The target is the HTH-type transcriptional regulator CymR from Spirochaetota, possibly a single domain of it: MKLSTKGRYSLETMVYLATSKDLVSIRTISEATGISSGYLEQLMIPLRQAGLVVSQRGVQGGYAIARKKITCHDVLLASEGEFTPTPCKDCTQTTICKTHQIWALLENAVIDYSKNVYIEDLAGHLLEGQKGGGI

The starting design is a 91-residue minibinder: DDDVEEKYEKMKKLVKEVGKVRDELSPEDRERVKAILGLLFLMFVGAVLRALRRARNARDRRRDRERARRIEERFDRMLRSLESALEDLLG

Modelled complex:
């Protein structure tokens, strides 16, 4: 399964950044997301290289979302690189084979859903969804 | 909206297929499945909100507002159905 902690945290970070109109410091992001500052700095490297975030150094620096119309797929591709479902080719009739096929189904769904779900749509939900209705 | 419907049907299939193997998953793998299904549900909510925003932007006529209301009710039923199914599966 290729959807790692890195991909999930990158999505959470991008959604949080999309809730702000201004640059946000690593410390503020860390406090909001629960992700360590050191790991956030590592996450920001591929996101910046893919043009999904902009950054500014200095005391008043930080990170901001680079543009509108960023999909979840854009974020996952930048953070994870290639991710393609890997079917189980040798499993035919075993319980282990059926369990491995679930991961391919889940991964494929993440890819399919993410291609047309925008970070800004999720950010709007986060701002509205504080009324105790977790998933 | 065809996108919301497609995602809804795919999520229902995933819940069914995970249910077939749920008891054979390790506790660690159950947590991973829960995290992935939660992410998919969140993305489904995003798709619904986008579709509702587009329906509401279809202007000011009484008939257009009634159509938007029917779409909202349909999506609300989908959200409730998936939420309940996920609670039963992951609960």
């Amino acid at each position: 399964m290729k959807l790692s902690t890195k991909g999930r945290y990158s999505l959470e970070t991008m959604v949080y950044l999309a809730t702000s109109k201004d640059l946000v410091s690593i410390r503020t992001i860390s406090e909001a997301t629960g992700i360590s500052s050191g790991y956030l700095e590592q996450l920001m490297i591929p996101l910046r290289q893919a043009g999904l975030v902009v950054s500014q150094r200095g005391v008043q620096g930080g990170y901001a979302i680079a543009r509108k119309k960023i999909t979840c797929h854009d974020v996952l591709l930048a953070s994870e690189g290639e991710f393609t479902p890997t079917p189980c080719k040798d499993c035919t009739q075993t319980t282990i084979c059926k369990t491995h096929q679930i991961w391919a189904l889940l991964e494929n769904a993440v890819i399919d859903y993410s291609k047309n779900v925008y970070i800004e749509d999720l950010a709007g939900h986060l701002l509205e969804g504080q009324k105790g209705g977790g998933i | 909206d065809d996108d919301v419907e497609e995602k809804y049907e795919k999520m229902k299939k995933l819940v069914k297929e995970v249910g077939k193997v749920r008891d054979e998953l390790s506790p660690e793998d159950r947590e991973r499945v829960k995290a992935i299904l939660g992410l998919l549900f969140l993305m489904f909510v995003g798709a619904v909100l986008r579709a509702l925003r587009r329906a509401r932007n279809a202007r000011d006529r009484r008939r257009d507002r009634e159509r938007a209301r029917r779409i909202e009710e349909r999506f609300d039923r989908m959200l409730r159905s998936l939420e309940s199914a996920l609670e039963d599966l992951l609960g």

The site is a largely helical surface of CymR. The binder's first helix runs along the target from Lys98 to Asn116. Its second covers a nonpolar stretch formed by target Trp103, Leu106, Val110 and Tyr113, and also reaches target Leu11, Asp121 and Leu122. All the structures and binding outcomes here are computed predictions, and none comes from an experiment. Each step modifies the best design so far, called the parent.

## Step 1: Ala47→Tyr

Ala47→Tyr leaves predicted binding about the same. On the second helix, alanine has no steady partner, whereas tyrosine lies against target Tyr113, Asn116 and Val117 and hydrogen-bonds to the Tyr113 backbone. Other contacts come and go, and losses such as the bond from binder Lys7 to target Asn116 may offset the gains. The change is not kept.

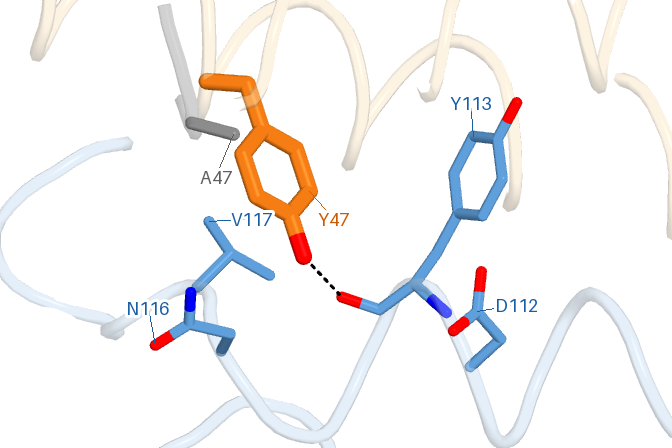
Ala47→Tyr, with the old side chain in gray, the new one in orange, and target residues including Tyr113, Asn116 and Val117 in blue. These views use one predicted model apiece and draw its polar contacts as dashes; the text follows the consensus of the predictions, so the two can differ.

## Step 2: Val33→Ile

With Val33→Ile, the modelled interaction is essentially unchanged. Valine in the second helix rests on target Trp103, and isoleucine extends that contact to target Leu106. There seems to be room for an extra methyl group but little reward for it, so the parent stands.

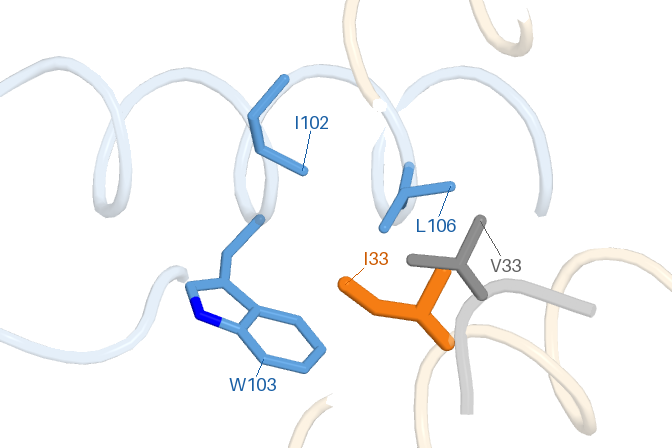
Val33→Ile beside target Ile102, Trp103 and Leu106.

## Step 3: Leu14→Glu + Leu25→Ile

Leu14→Glu + Leu25→Ile is predicted to impair binding severely. Leu14, on the first helix, touches target Leu105 and Leu106, while glutamate retains only Leu105. In the binder's loop, position 25 loses a faint contact with target Thr99, and elsewhere hydrogen bonds to target Asn116 disappear. A carboxylate against leucines is the likelier problem, though neither change is tested alone.

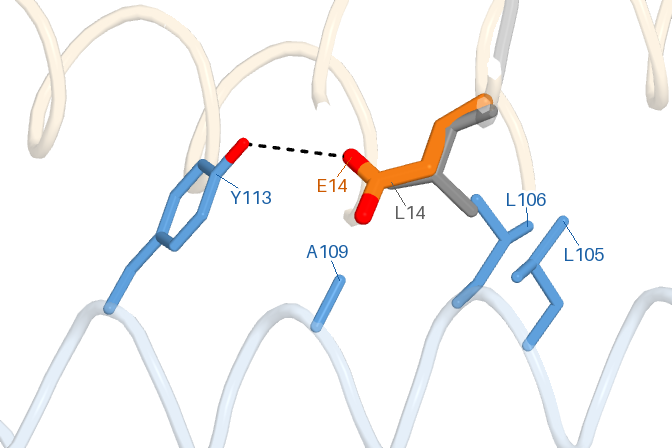
Leu14→Glu with target Leu105, Leu106, Ala109 and Tyr113.

## Step 4: Met11→Leu

Predicted binding holds level with Met11→Leu. The first-helix methionine only grazes target Tyr113, and with leucine the binder backbone here hydrogen-bonds to that residue. The bond brings no evident advantage, and methionine stays.

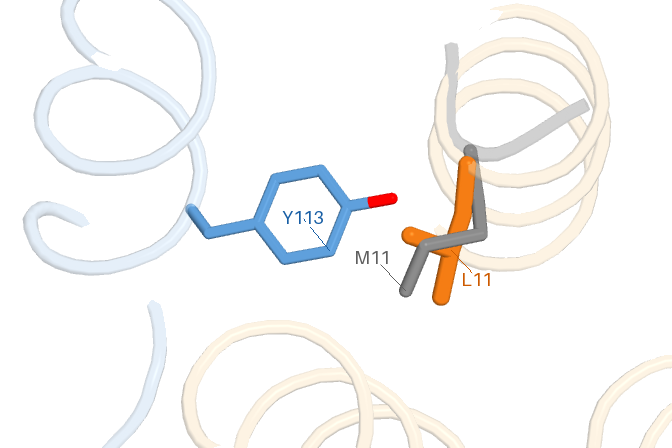
Met11→Leu next to target Tyr113.

## Step 5: Lys7→Arg

The modelled interaction gets weaker with Lys7→Arg. This first-helix lysine contacts target Tyr113 and hydrogen-bonds to target Asn116. Arginine adds a bond to the Tyr113 backbone but lets go of Asn116, as does binder Asp3. Since the charge is conserved, side-chain shape and bonding geometry probably matter here.

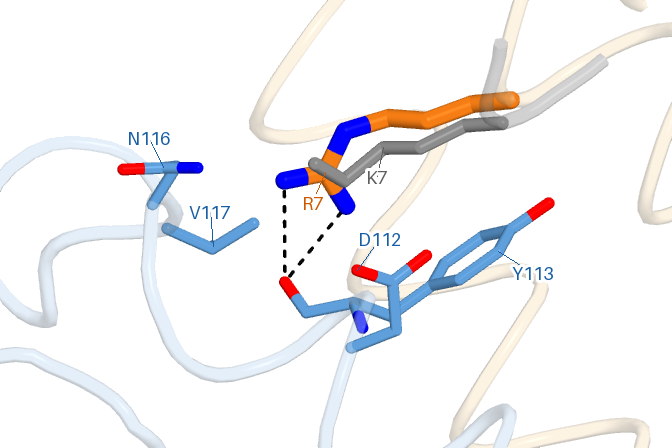
Lys7→Arg near target Asp112, Tyr113 and Asn116.

## Step 6: Lys7→Ala + Leu49→Ala

Predicted binding is weaker for Lys7→Ala + Leu49→Ala. The alanines still touch target Tyr113 and His125, respectively. However, binder positions 3 and 7 lose their hydrogen bonds to target Asn116, and binder Lys10 loses its salt bridge to target Asp112. The resemblance to step 5 points toward position 7, without clearing the second-helix change.

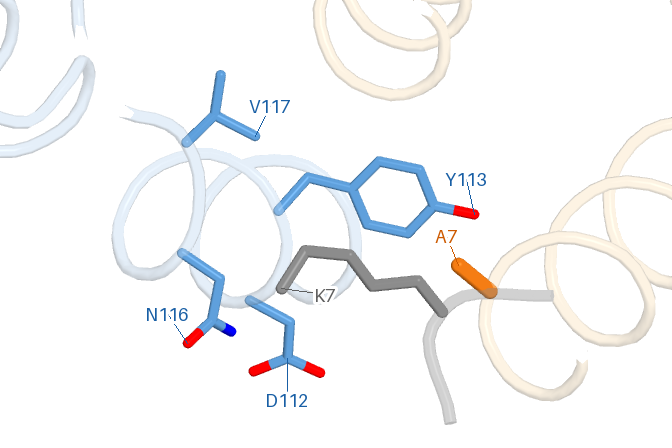
Lys7→Ala with target Asp112, Tyr113 and Asn116.

## Step 7: Tyr8→Ser + Leu39→Lys

Tyr8→Ser + Leu39→Lys makes predicted binding far weaker, and the binder can no longer be placed reliably. In the parent, Tyr8 just brushes target Tyr113, while Leu39 on the second helix meets target Leu3 and Leu11. Lysine would put a charge among those leucines, although losing the aromatic ring might also unsettle the binder's fold.

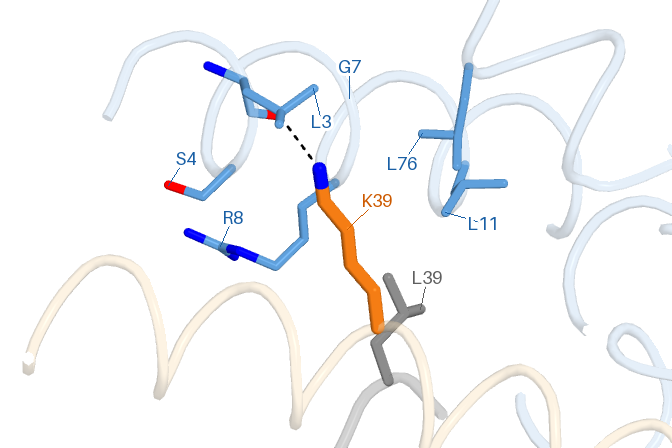
Leu39→Lys among target Leu3, Arg8, Leu11 and Leu76.

## Step 8: Gly46→Trp

Gly46→Trp is predicted to impair binding. The second-helix glycine hardly reaches target Asp121 and Leu122, whereas tryptophan presses against target Leu11 and Leu122. The binder shifts, losing hydrogen bonds to target Asn116 and the contact between its own Leu42 and target Leu122. The ring is probably too bulky for the original fit.

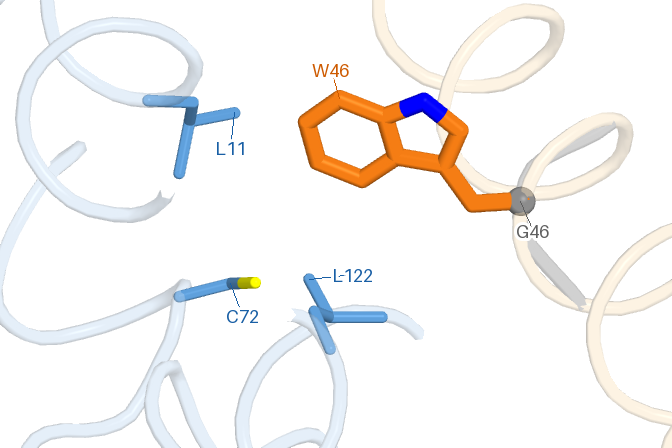
Gly46→Trp near target Leu11, Cys72 and Leu122, with the old binder laid onto the new pose.

## Step 9: Phe41→Tyr + Arg50→His

Phe41→Tyr + Arg50→His, both in the second helix, has little effect on predicted binding. Neither ring at position 41 steadily engages CymR. Histidine gives up arginine's contacts with target Tyr118 and the Asn116 backbone but hydrogen-bonds to target Asp121, which may compensate. Neither change is adopted.

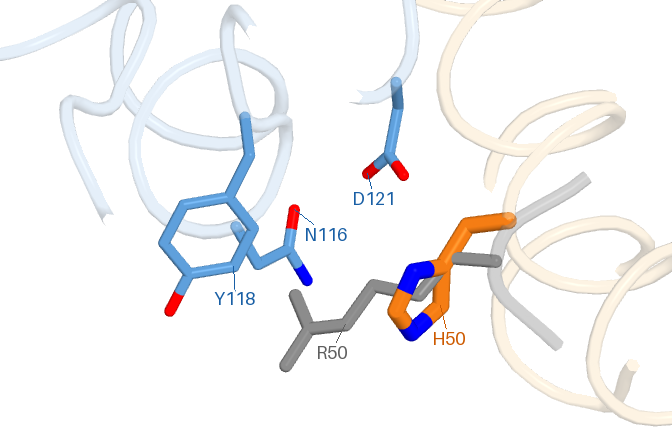
Arg50→His beside target Asn116, Tyr118 and Asp121.

## Step 10: Leu42→Tyr

The modelled interaction gets stronger with Leu42→Tyr. Leucine at this second-helix position touches only target Leu122. Tyrosine keeps that contact and also reaches target Arg8 and Leu11. A broad ring with a polar tip plausibly suits this mixture of nonpolar and charged neighbours. This design becomes the parent.

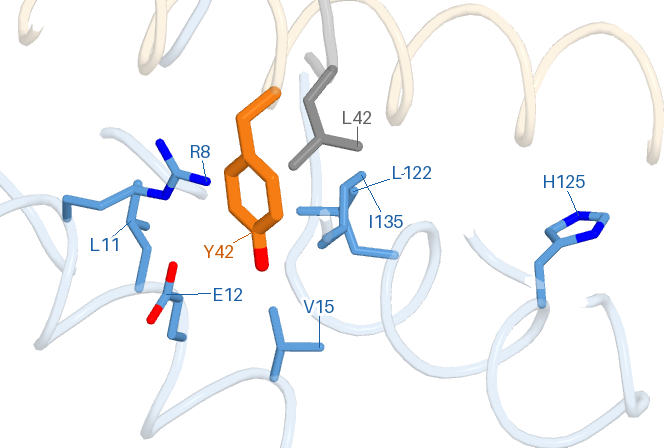
Leu42→Tyr among target Arg8, Leu11, Glu12 and Leu122.

## Step 11: Val21→Asp + Gly46→Leu

With Val21→Asp + Gly46→Leu, predicted binding is weaker. Aspartate on the first helix keeps valine's contacts with target Lys98 and Ile102 and adds a salt bridge to the lysine. Leucine meets target Leu122, but binder Tyr42 loses that partner, and hydrogen bonds to target Asn116 go too. The echo of step 8 suggests crowding at position 46, though a charge beside target Ile102 could also cost something.

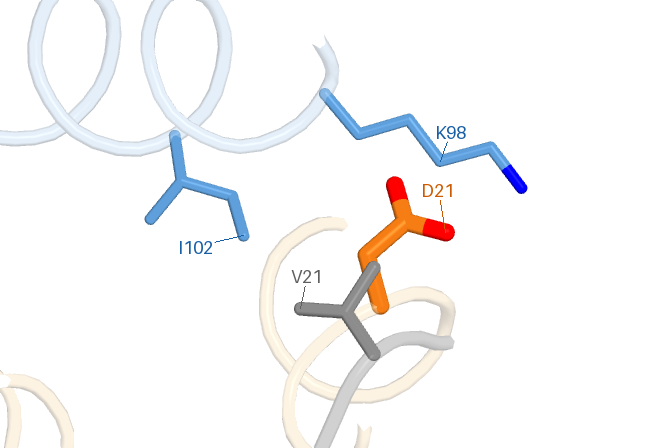
Val21→Asp against target Lys98 and Ile102.

## Step 12: Arg32→Glu

Arg32→Glu is predicted neither to improve nor to impair binding appreciably. Both side chains lean from the second helix onto target Trp103. The contact probably uses their methylene groups, which would explain why reversing the charge matters so little. Arginine remains.

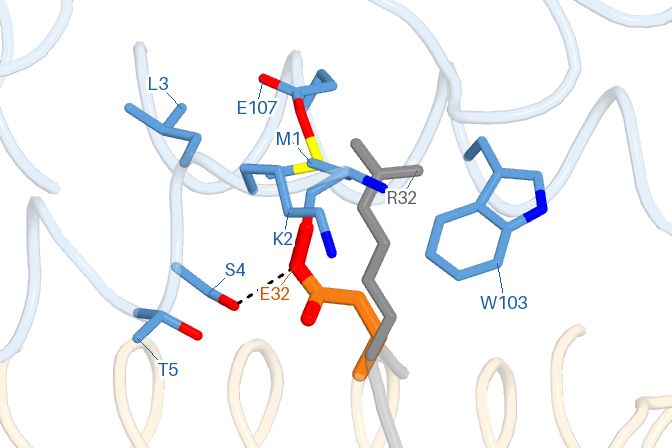
Arg32→Glu near target Lys2, Leu3, Trp103 and Glu107.

## Step 13: Asp29→Tyr + Arg53→Asp

The modelled interaction stays about as strong with Asp29→Tyr + Arg53→Asp. Early in the second helix, tyrosine keeps aspartate's contact with target Trp103 and adds target Pro87. At the far end, position 53 loses its salt bridge to target Asp121. A gain and a loss may cancel, or both may be minor. The parent is retained.

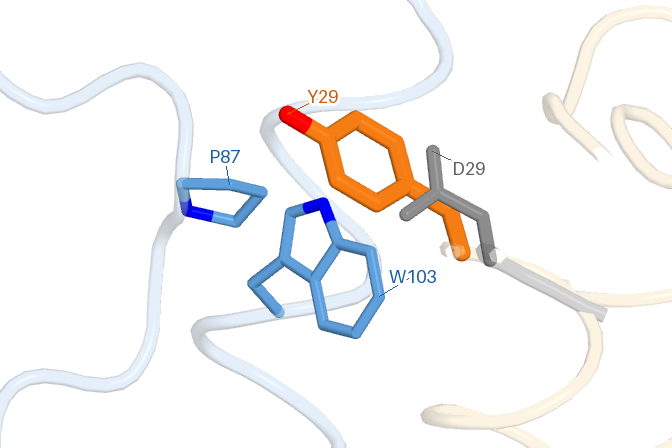
Asp29→Tyr with target Pro87 and Trp103.

## Step 14: Met43→Arg

Predicted binding is much weaker with Met43→Arg, and no dependable bound arrangement emerges. Methionine projects from the second helix into a pocket lined by target Cys72, Val110, Tyr113, Ser114 and Val117. That uncharged lining presumably cannot repay the cost of stripping water from arginine.

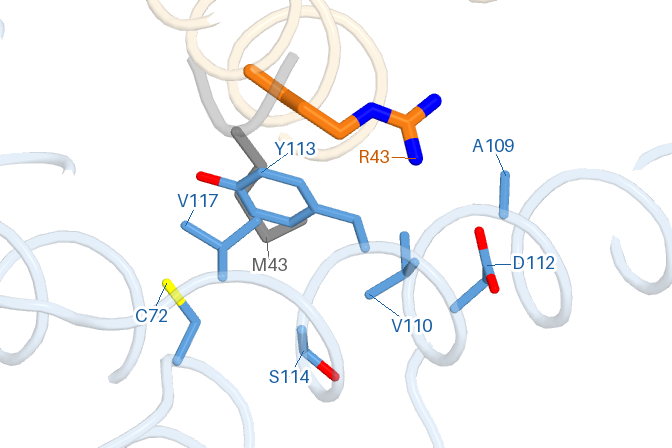
Met43→Arg among target Cys72, Val110, Tyr113, Ser114 and Val117.

## Step 15: Leu40→Glu + Arg50→Val

Leu40→Glu + Arg50→Val is predicted to impair binding greatly, leaving the binder's position uncertain. The parent's Leu40 sits against target Ala109, Val110 and Tyr113, and its Arg50 pairs with target Asp121. Glutamate would bring charge to a nonpolar patch, and valine cannot form the salt bridge. Histidine was tolerated at position 50, so position 40 is the stronger suspect, but the effects are not separated.

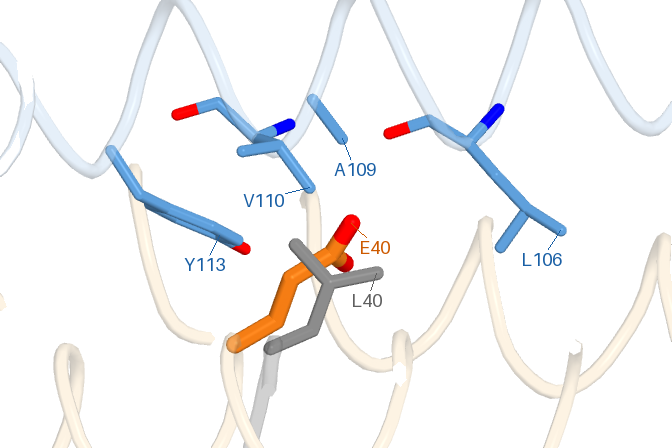
Leu40→Glu facing target Leu106, Ala109, Val110 and Tyr113.

## Step 16: Lys10→Arg + Ala47→Tyr

Lys10→Arg + Ala47→Tyr is predicted to improve binding. On the first helix, arginine preserves lysine's contacts with target Ala109 and Tyr113 and the salt bridge to target Asp112, now also lying against that aspartate. Where alanine scarcely reached target Val117, tyrosine covers target Tyr113, Asn116 and Val117 and bonds to the Tyr113 backbone. Binder Lys7 trades target Asn116 for a salt bridge to Asp112.

Ala47→Tyr alone made no clear difference on the earlier parent, and Lys10→Arg is never tried alone, so the gain cannot be assigned to either. Both join Tyr42 in the new parent.

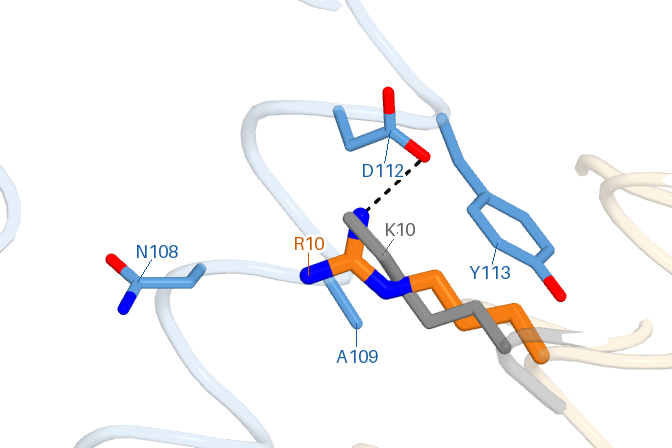
Lys10→Arg beside target Ala109, Asp112 and Tyr113.

## Step 17: Tyr42→Leu + Phe44→Lys

The modelled interaction gets far weaker with Tyr42→Leu + Phe44→Lys, and the complex cannot be modelled with confidence. The reversion removes a ring that spans target Arg8, Leu11, Glu12 and Leu122, yet the starting design docked with leucine there. That casts suspicion on the lysine. Binder Phe44 only skims target Tyr113, however, so its contacts do not explain a loss this large.

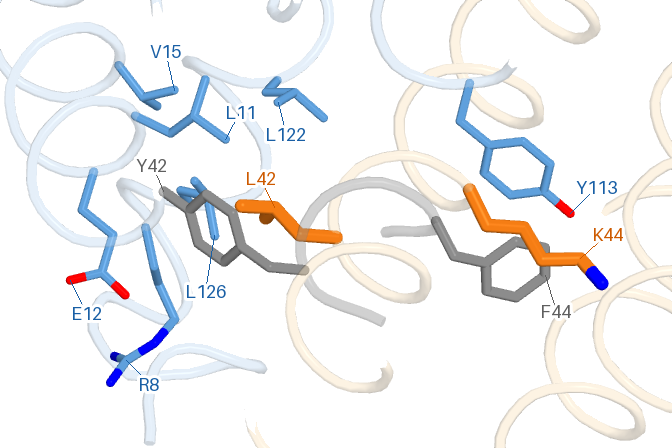
Tyr42→Leu + Phe44→Lys with target Arg8, Leu11, Glu12, Tyr113 and Leu122.

## Step 18: Arg32→Gln + Met43→Leu

Predicted binding is much the same after Arg32→Gln + Met43→Leu. Glutamine stays on target Trp103, removes a positive charge near target Lys2, and bonds to the backbone of target Leu3. Leucine still meets target Cys72, Tyr113 and Ser114 but loses Val110 and Val117. The pocket appears to accept another nonpolar residue, although glutamine could be masking a cost. The pair is not carried forward.

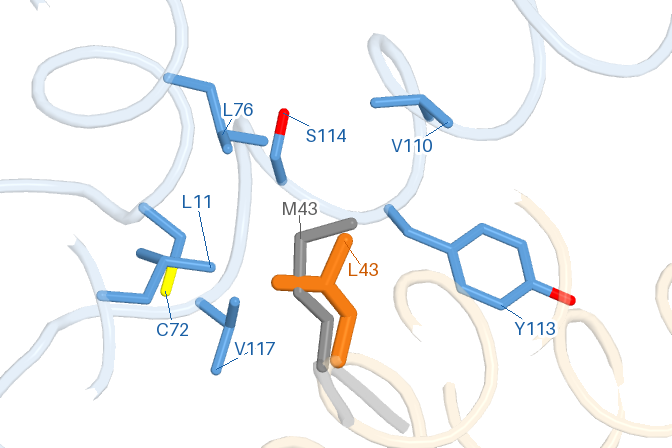
Met43→Leu among target Cys72, Val110, Tyr113, Ser114 and Val117.

## Step 19: Leu37→Pro + Met43→Gly

Leu37→Pro + Met43→Gly weakens predicted binding drastically, and no trustworthy placement remains. In the parent, Leu37 contacts target Leu106 and Met43 fills the pocket beside target Val110. Glycine would empty that pocket, and both proline and glycine tend to destabilize helices, so the second helix itself may suffer.

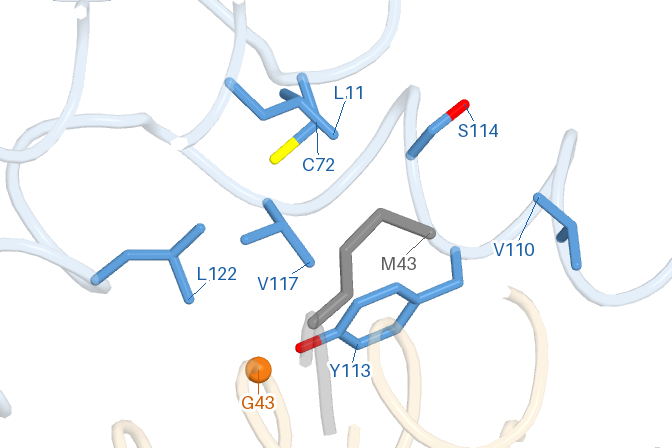
Met43→Gly with target Cys72, Val110, Tyr113 and Val117.

## The final design and what CymR wants

The best design is the parent from step 16, carrying Lys10→Arg + Leu42→Tyr + Ala47→Tyr. Its predicted binding is stronger than that of the starting design, and its interface is modelled with confidence.

Its sequence is: DDDVEEKYERMKKLVKEVGKVRDELSPEDRERVKAILGLLFYMFVGYVLRALRRARNARDRRRDRERARRIEERFDRMLRSLESALEDLLG

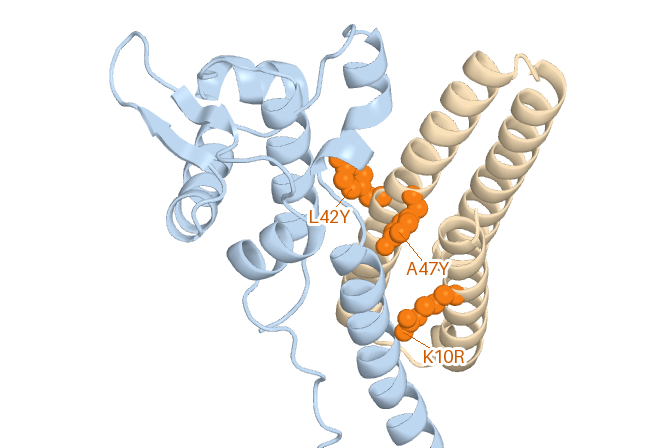
The final complex, with the target in pale blue, the binder in pale orange, and side chains that differ from the start as orange spheres.

The predictions favor a nonpolar core. Binder position 43 wants methionine or perhaps leucine for the pocket around target Cys72, Val110 and Val117. Leucines at binder positions 14, 37, 39 and 40 also appear important, although that evidence comes from paired changes.

Around this core, they favor tyrosine at binder position 42, spanning target Arg8, Leu11 and Leu122. They also favor binder Arg10 together with Tyr47 around target Asp112 and Tyr113, with lysine retained at position 7 and glycine at 46. Binder positions 11, 32 and 33 accept the substitutions tried without clear benefit.

The predictions argue against new charges on the nonpolar face, bulk at position 46, and helix-breaking residues in the second helix. Extra contacts are no guarantee of stronger modelled binding, especially when they displace existing ones.